Side-chain variants of a minibinder against an anti-sigma factor antagonist

The surface this binder covers, on an anti-sigma factor antagonist from Bacillota, is mostly helical. Isoleucine, leucine and methionine side chains lie among small serines and glycines, and the same patch includes a tyrosine and the long, charged side chains of lysine and arginine. The binder is a three-helix protein of 75 residues.

Target sequence: MKITYIKKDKQLIFEIEEDIDECCVQKIRRRIDNEIQRYMPKEVIFDFSNVSFMDSAGIGLIIGRYKLINMIGGELKIANVNTQIQKIFEMSGLLRLIPVEQKNKKEVQYD

Starting binder sequence: NKEEERKLEKLFSGIEEEDLEIFLEILIARYEKDFEEYKKAGGKRKEELAESLEILATTIKVIIRVLKKKAKERQ

Here is the predicted structure of the unmutated complex.
Amino acid sequence: MKITYIKKDKQLIFEIEEDIDECCVQKIRRRIDNEIQRYMPKEVIFDFSNVSFMDSAGIGLIIGRYKLINMIGGELKIANVNTQIQKIFEMSGLLRLIPVEQKNKKEVQYD
Amino acid sequence: NKEEERKLEKLFSGIEEEDLEIFLEILIARYEKDFEEYKKAGGKRKEELAESLEILATTIKVIIRVLKKKAKERQ
Repeated sequence: MKITYIKKDKQLIFEIEEDIDECCVQKIRRRIDNEIQRYMPKEVIFDFSNVSFMDSAGIGLIIGRYKLINMIGGELKIANVNTQIQKIFEMSGLLRLIPVEQKNKKEVQYD
Repeated sequence: NKEEERKLEKLFSGIEEEDLEIFLEILIARYEKDFEEYKKAGGKRKEELAESLEILATTIKVIIRVLKKKAKERQ
């Protein structure tokens, strides 16, 4: 998992580099929480560019991090999901809470 | 529709009960906010809110169903 903090924008980016299952979540949850608490970011992005599959453990991770980030006054965004994962966000109603965008740091300019 | 609800129910069944309870609380709050805006909206915005409310209502229903099943299994 690659982690980038953009101080100017108070933006913390987690690039997830493997499929998201219970094993993956157990490996990364603590690190994600530590970096969020360390930087107290205004914006957190989960970048799914290299994620082919996500199961219910991944959804639980997202829900818990959404709550954590909102508690400190930040916003969670999801970027670069594949078609299957996009549909999960649409069907589940997560899209009503969390923006899902085709953005990564290299290709997108924020206004 | 019933097939999408079955897929969603299966997906949510794998989520920890505590996380589902968190999600439910958040979705209910969002539903209430969108409903208040829906009552004041018109035109295309009202149609967009109606669609959002339908998705939220379906998701809330499925979560409650899953939570009830998990509670029954603990007995």

All the structures and outcomes here are computed predictions, and none comes from an experiment.

In the starting model, the binder's first helix and the loop after it lie against target residues S56, I59, M91 and S92. The second helix runs across the target's G60, I63, Y66 and K67 and reaches L94, R96 and L97, while the third meets its S92 and R96. Each step mutates the best design so far and is judged against it.

Step 1. Applied to the starting design, K72A is predicted to be about neutral for binding. The position is near the end of helix 3, and neither lysine nor alanine makes a lasting contact with the target, which fits the indifference. Binder I55 picks up a contact with target R96, to no evident benefit. The starting design stays in place.

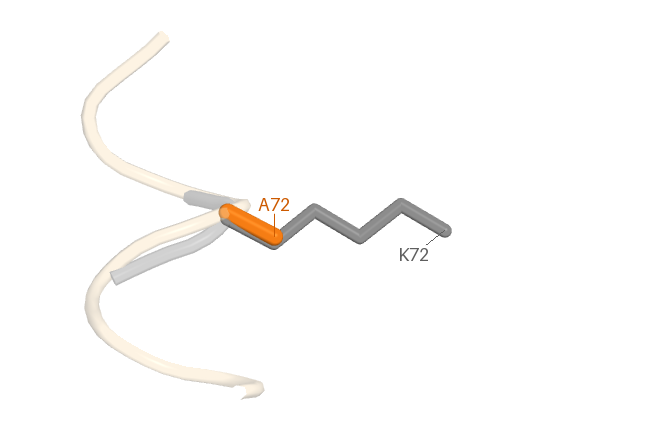
Close-up of K72A, with no target residue near enough to draw; in the close-ups the old side chain is gray, the new one orange and target residues blue. These views use one predicted model apiece and draw its polar contacts as dashes; a bond that most other predictions lack is treated as absent in the text.

Step 2. If L11E and F23Y are tested together, the variant should come out far behind the starting design. L11 in helix 1 normally rests on target S56 and I59, and F23 in helix 2 sits against target I63, L94 and L97. The double mutant cannot be placed on the target with confidence. Burying a carboxylate or a hydroxyl against these largely nonpolar surfaces is probably costly, but the two effects cannot be separated. Neither mutation is kept.

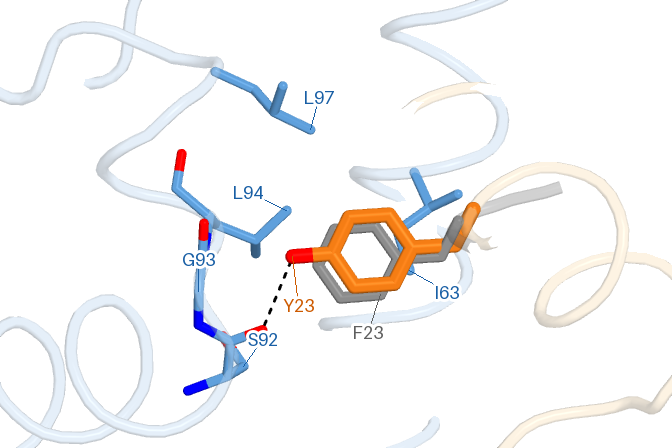
Close-up of F23Y with target I63, S92, G93, L94 and L97.

Step 3. The short version for I26F is that better binding is expected. Isoleucine at this helix 2 position touches target Y66 and L97; phenylalanine keeps both and also reaches K67. The larger ring plausibly covers more surface, since a tyrosine ring and the methylene stretch of a lysine both make good neighbors for an aromatic group. I26F is carried forward.

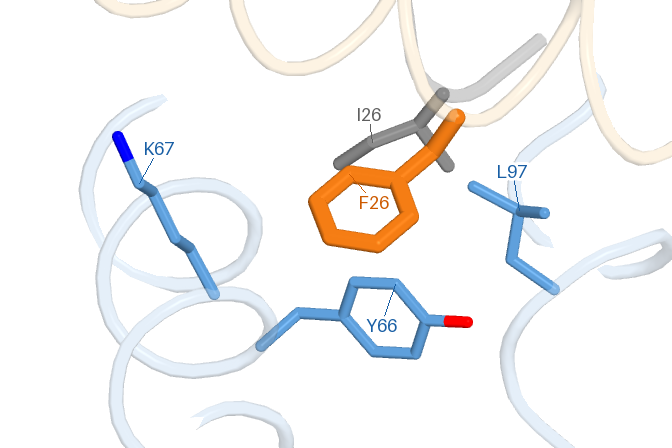
Close-up of I26F with target Y66, K67 and L97.

Step 4. Introducing T59A into the I26F design sharply lowers its predicted affinity. The threonine, in helix 3, leans on target S92, and with alanine there the model finds no reliable binding arrangement. This version of the binder may depend on that small contact, though the contact alone hardly explains so large a loss. The mutation is not kept at this step.

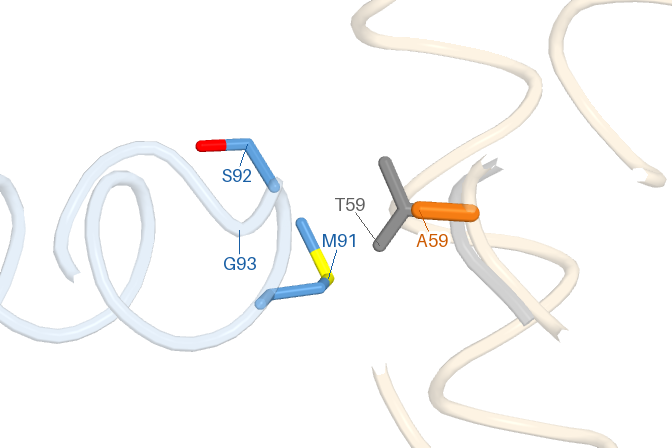
Close-up of T59A, with the variant laid onto the earlier design's pose, beside target M91, S92 and G93.

Step 5. Predicted affinity for the F23A variant stays about the same. Alanine still touches target I63 but gives up the ring's contacts with L94 and L97. Meanwhile the backbone hydrogen bond to target S56 passes from binder G14 to L11, which stops packing against that serine. The contacts do not explain why losing so much side chain costs so little, but the ring appears dispensable in this design. With nothing gained, F23 stays.

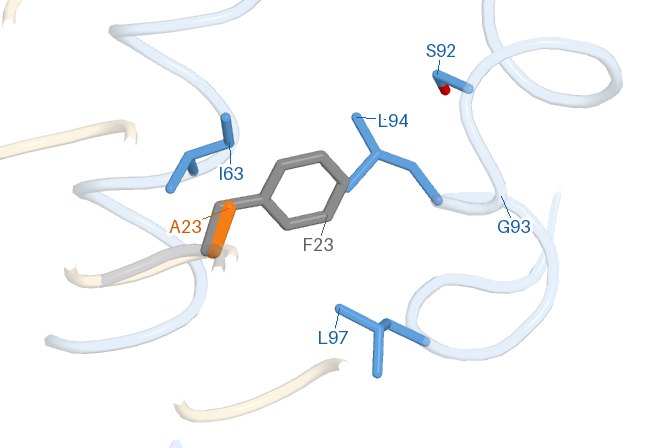
Close-up of F23A with target I63, S92, G93, L94 and L97.

Step 6. Applied to the best design so far, I22Q is predicted to disfavor binding. The isoleucine, in helix 2, lies against target I63 and K67. Glutamine stays alongside K67 and forms a hydrogen bond to it, but loses I63. A bond to a lysine that water can solvate just as well probably does not repay the lost hydrophobic contact. I22 is retained.

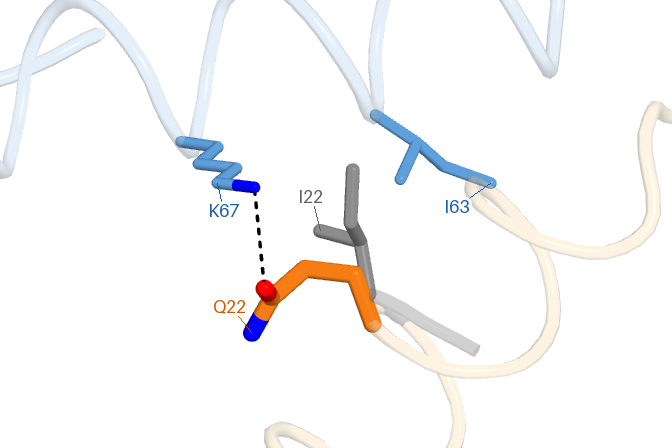
Close-up of I22Q with target I63 and K67.

Step 7. If K7I and D19L are tested together, they should come out ahead of the best design so far. Their partners do not change: position 7 in helix 1 still meets target M91, and position 19 in helix 2 still meets target G60. The likely difference is chemical. Isoleucine suits a methionine neighbor, and leucine can cover the flat spot at a glycine without the cost of stripping water from a carboxylate. Either mutation or both could be responsible, and both are carried forward.

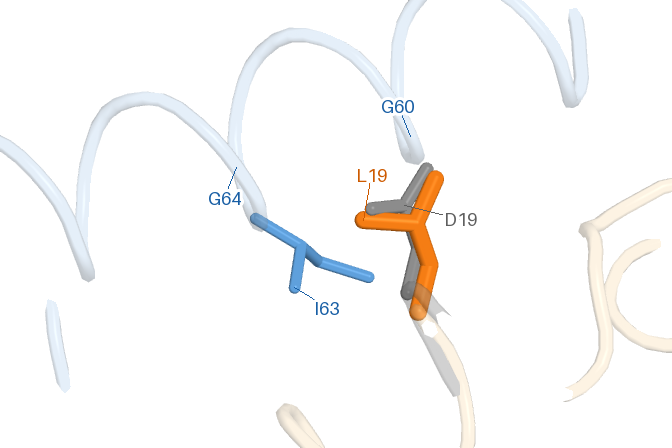
Close-up of D19L with target G60, I63 and G64.

Step 8. For F23R, the short version is much worse predicted binding. The phenylalanine faces target I63, L94 and L97, and with arginine in its place no convincing complex emerges. Since alanine is tolerated in step 5, the trouble probably lies less in losing the ring than in pushing a long, charged side chain among hydrophobic ones. F23 remains.

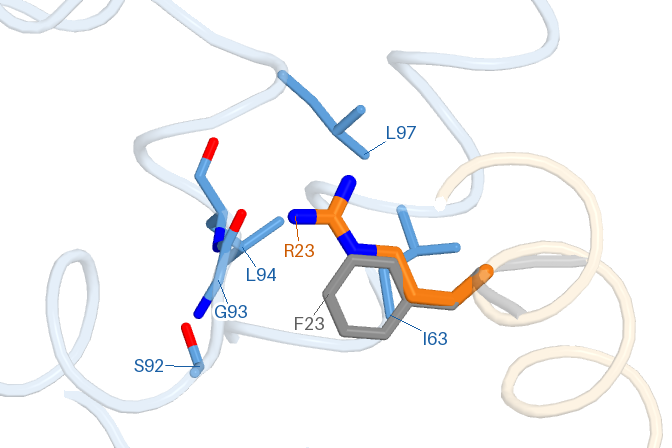
Close-up of F23R, with the variant laid onto the earlier design's pose, among target I63, S92, G93, L94 and L97.

Step 9. Introducing T59A into the design that now carries K7I and D19L raises its predicted affinity. Where threonine presses against target S92, alanine only grazes M91, S92 and G93. The backbone hydrogen bond to target S56 moves from binder G14 to L11, and binder I22 loses touch with target I63. This reverses the outcome of step 4, and the two backgrounds differ only at positions 7 and 19. Perhaps, once the binder is better anchored there, a smaller residue lets it settle more comfortably, although the contacts do not establish that. T59A is carried forward.

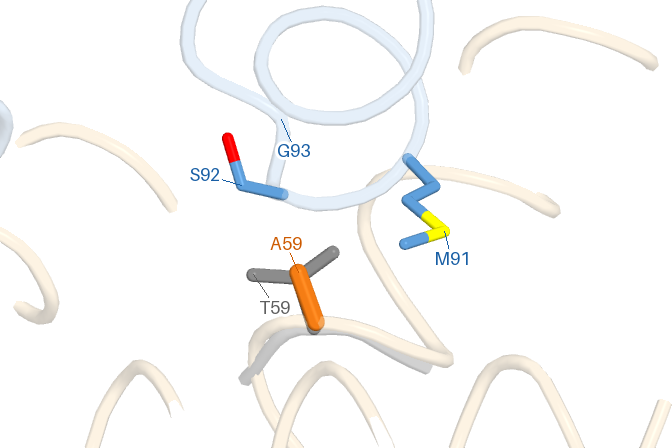
Close-up of T59A with target M91, S92 and G93.

Step 10. Predicted affinity for the L27W variant goes down steeply. Leucine at this helix 2 position touches target G93 and L97. Tryptophan keeps both, adds S92 and forms a hydrogen bond to the G93 backbone. Elsewhere, however, binder L11 loses its backbone hydrogen bond to target S56, and binder R30 no longer lies against target L97. The bulky indole seems to win local contacts at the expense of the wider fit, and it is not kept.

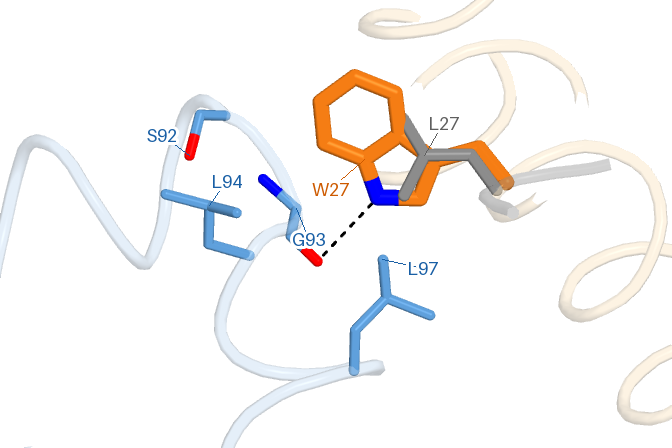
Close-up of L27W with target S92, G93, L94 and L97.

Step 11. Applied to the best design so far, A59Y strongly disfavors binding in the model. Alanine just brushes target M91, S92 and G93, whereas the tyrosine variant has no dependable docked position. Helix 3 probably passes too close to this stretch of the target to leave room for an aromatic ring. A59 stays.

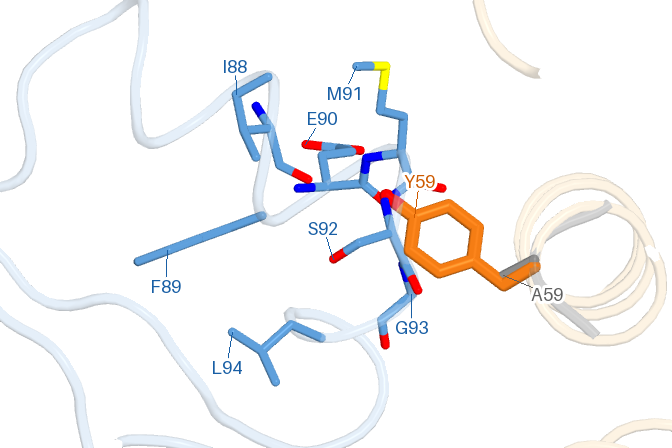
Close-up of A59Y, with the variant laid onto the earlier design's pose, beside target residues I88 through L94.

Step 12. If L11R is tested, it should finish far behind the best design so far. Leucine nestles against target S56 and I59 while its backbone hydrogen-bonds to S56. Arginine holds no persistent contact, and the binder adopts a different pose. This single mutation suggests that the site needs a nonpolar side chain, which is also consistent with the L11E-containing variant of step 2. L11 is retained.

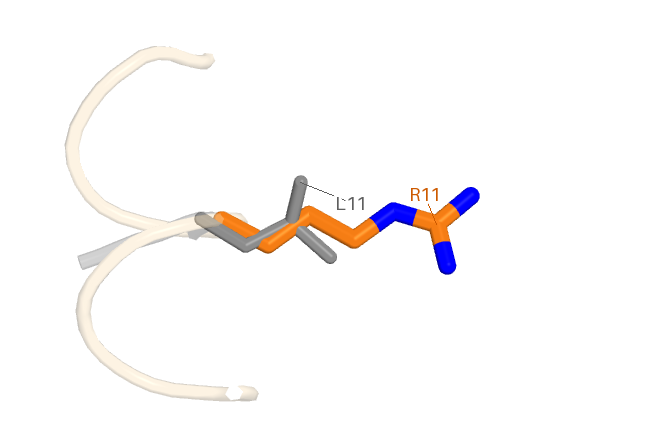
Close-up of L11R, with the old binder laid onto the new pose and no target residue near enough to draw.

Step 13. In short, F12T is expected to bind much worse. The phenylalanine, in helix 1, covers target S92; threonine touches M91 instead, and the binder shifts. Binder L11 loses both its hydrogen bond and its packing with target S56, and binder F26 comes away from target K67. Losses this widespread suggest that the ring helps set how both helices sit, a job a small polar residue apparently cannot do. F12 stays.

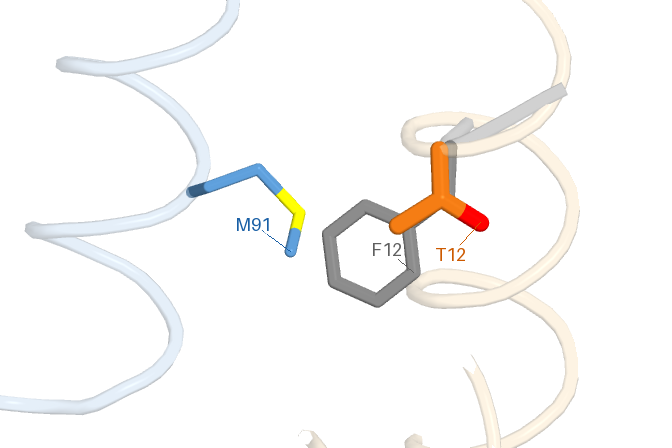
Close-up of F12T, with the old binder laid onto the new pose, beside target M91.

Step 14. Introducing L8A and I15V together lowers the computed affinity. In helix 1, L8 contacts target M91 and S92, while alanine scarcely reaches M91. In the following loop, valine keeps the isoleucine's partners, target S56 and I59. Other contacts rearrange: the backbone bond to S56 returns from binder L11 to G14, binder F23 and I55 gain target S92 and R96 respectively, and binder L27 and R30 lose their packing with target G93 and R96. Thinner coverage of M91 is a plausible cause, but neither mutation is tested alone. Both are dropped.

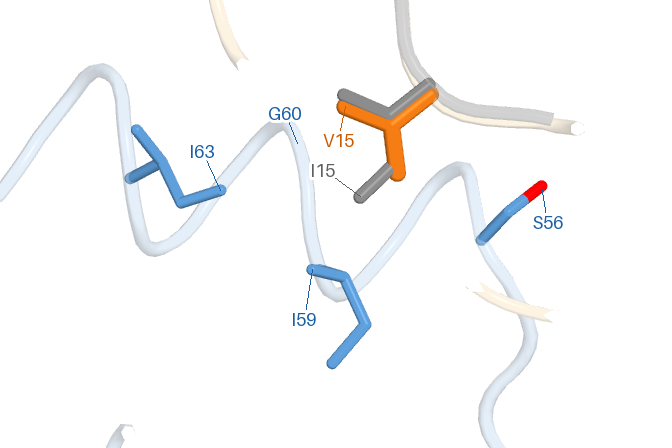
Close-up of I15V with target S56, I59, G60 and I63.

Step 15. Predicted affinity for the I7Y variant goes down. Tyrosine keeps the isoleucine's contact with target M91 and extends to I88, so the contacts alone do not account for the decline. A compact aliphatic side chain may simply fit beside the methionine better than a long ring with a polar tip. I7 is kept.

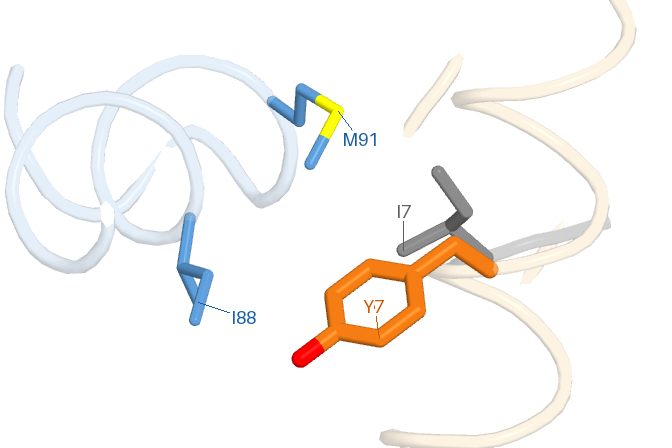
Close-up of I7Y with target I88 and M91.

Step 16. Applied to the best design so far, L27S is predicted to weaken binding. Serine makes no stable contact where leucine reaches target G93 and L97, and a regained contact between binder I22 and target I63 does not make up the difference. Together with the tryptophan result, this points to a site suited to a medium-sized hydrophobic residue. L27 stays.

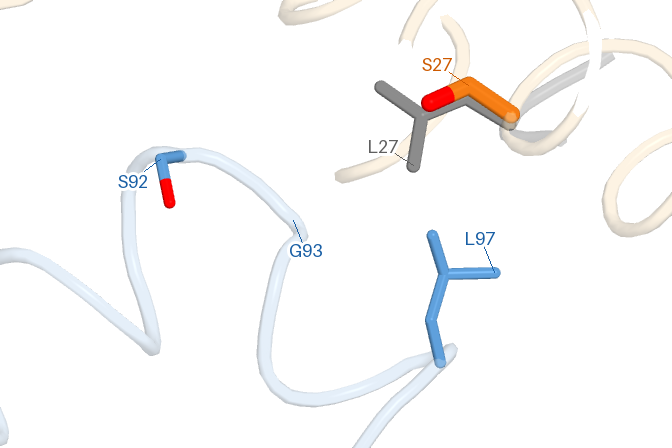
Close-up of L27S with target S92, G93 and L97.

Step 17. If F23N and F26H are tested together, they should fall far behind the best design so far. Between them, the two phenylalanines cover target I63, Y66, K67, L94 and L97, and with both replaced the model cannot settle on a bound arrangement. Making the middle of helix 2 polar probably spoils its match to this hydrophobic surface, though the share of each mutation is unknown. Neither is kept.

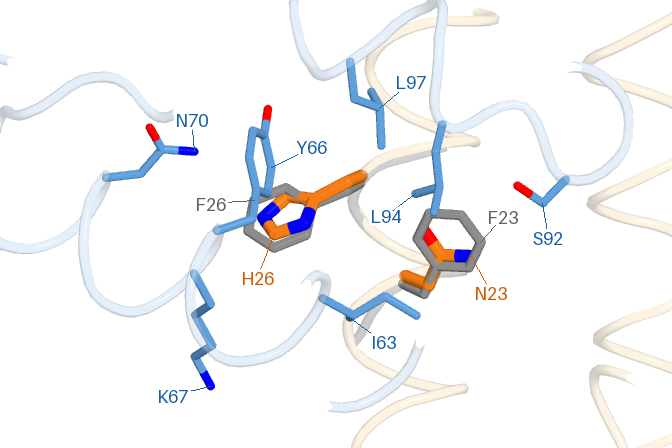
Close-up of F23N and F26H with target I63, Y66, K67, N70, S92, L94 and L97.

The best design overall is the one from step 9, which carries K7I, D19L, I26F and T59A. It is predicted to bind far better than the starting design, and its interface is modelled with confidence.

Final binder sequence: NKEEERILEKLFSGIEEELLEIFLEFLIARYEKDFEEYKKAGGKRKEELAESLEILATAIKVIIRVLKKKAKERQ

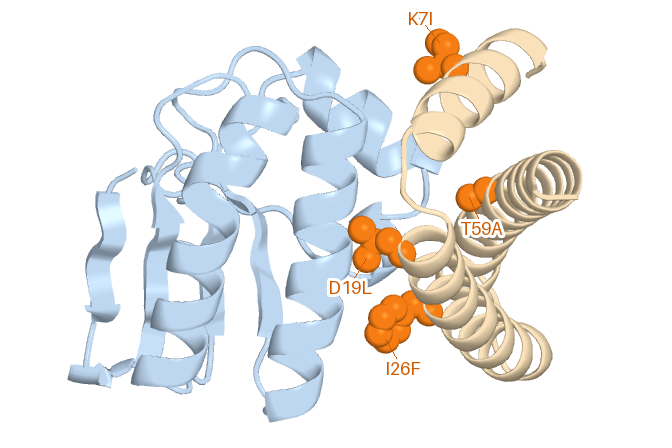
The whole final complex, with the target pale blue, the binder pale orange and the side chains that differ from the start shown as orange spheres.

What the predictions favor against this target is a largely nonpolar face with carefully sized side chains. In and just after helix 1, that means binder L11 and I15 against target S56 and I59, a phenylalanine at 12 over target S92, and aliphatic residues at 7 and 8 beside target M91. On helix 2, they favor leucine at 19 over target G60, isoleucine at 22 beside target K67, phenylalanine at 26 against target Y66, K67 and L97, and leucine at 27 by target G93 and L97. The evidence for positions 8, 15 and 19 comes only from paired mutations. Position 23 accepts phenylalanine or, in the one background tried, alanine. Binder R30 and L56 contact target R96, but neither is varied.

The predictions disfavor charge at 11 or 23, polar replacements at 12, 22 or 27, tyrosine at 7, and large rings at 27 or 59. Alanine is preferred at 59 only once K7I and D19L are present, so a mutation is best judged in the design that will carry it. An added hydrogen bond, as at 22 and 27, brings no predicted gain when the surrounding nonpolar fit suffers.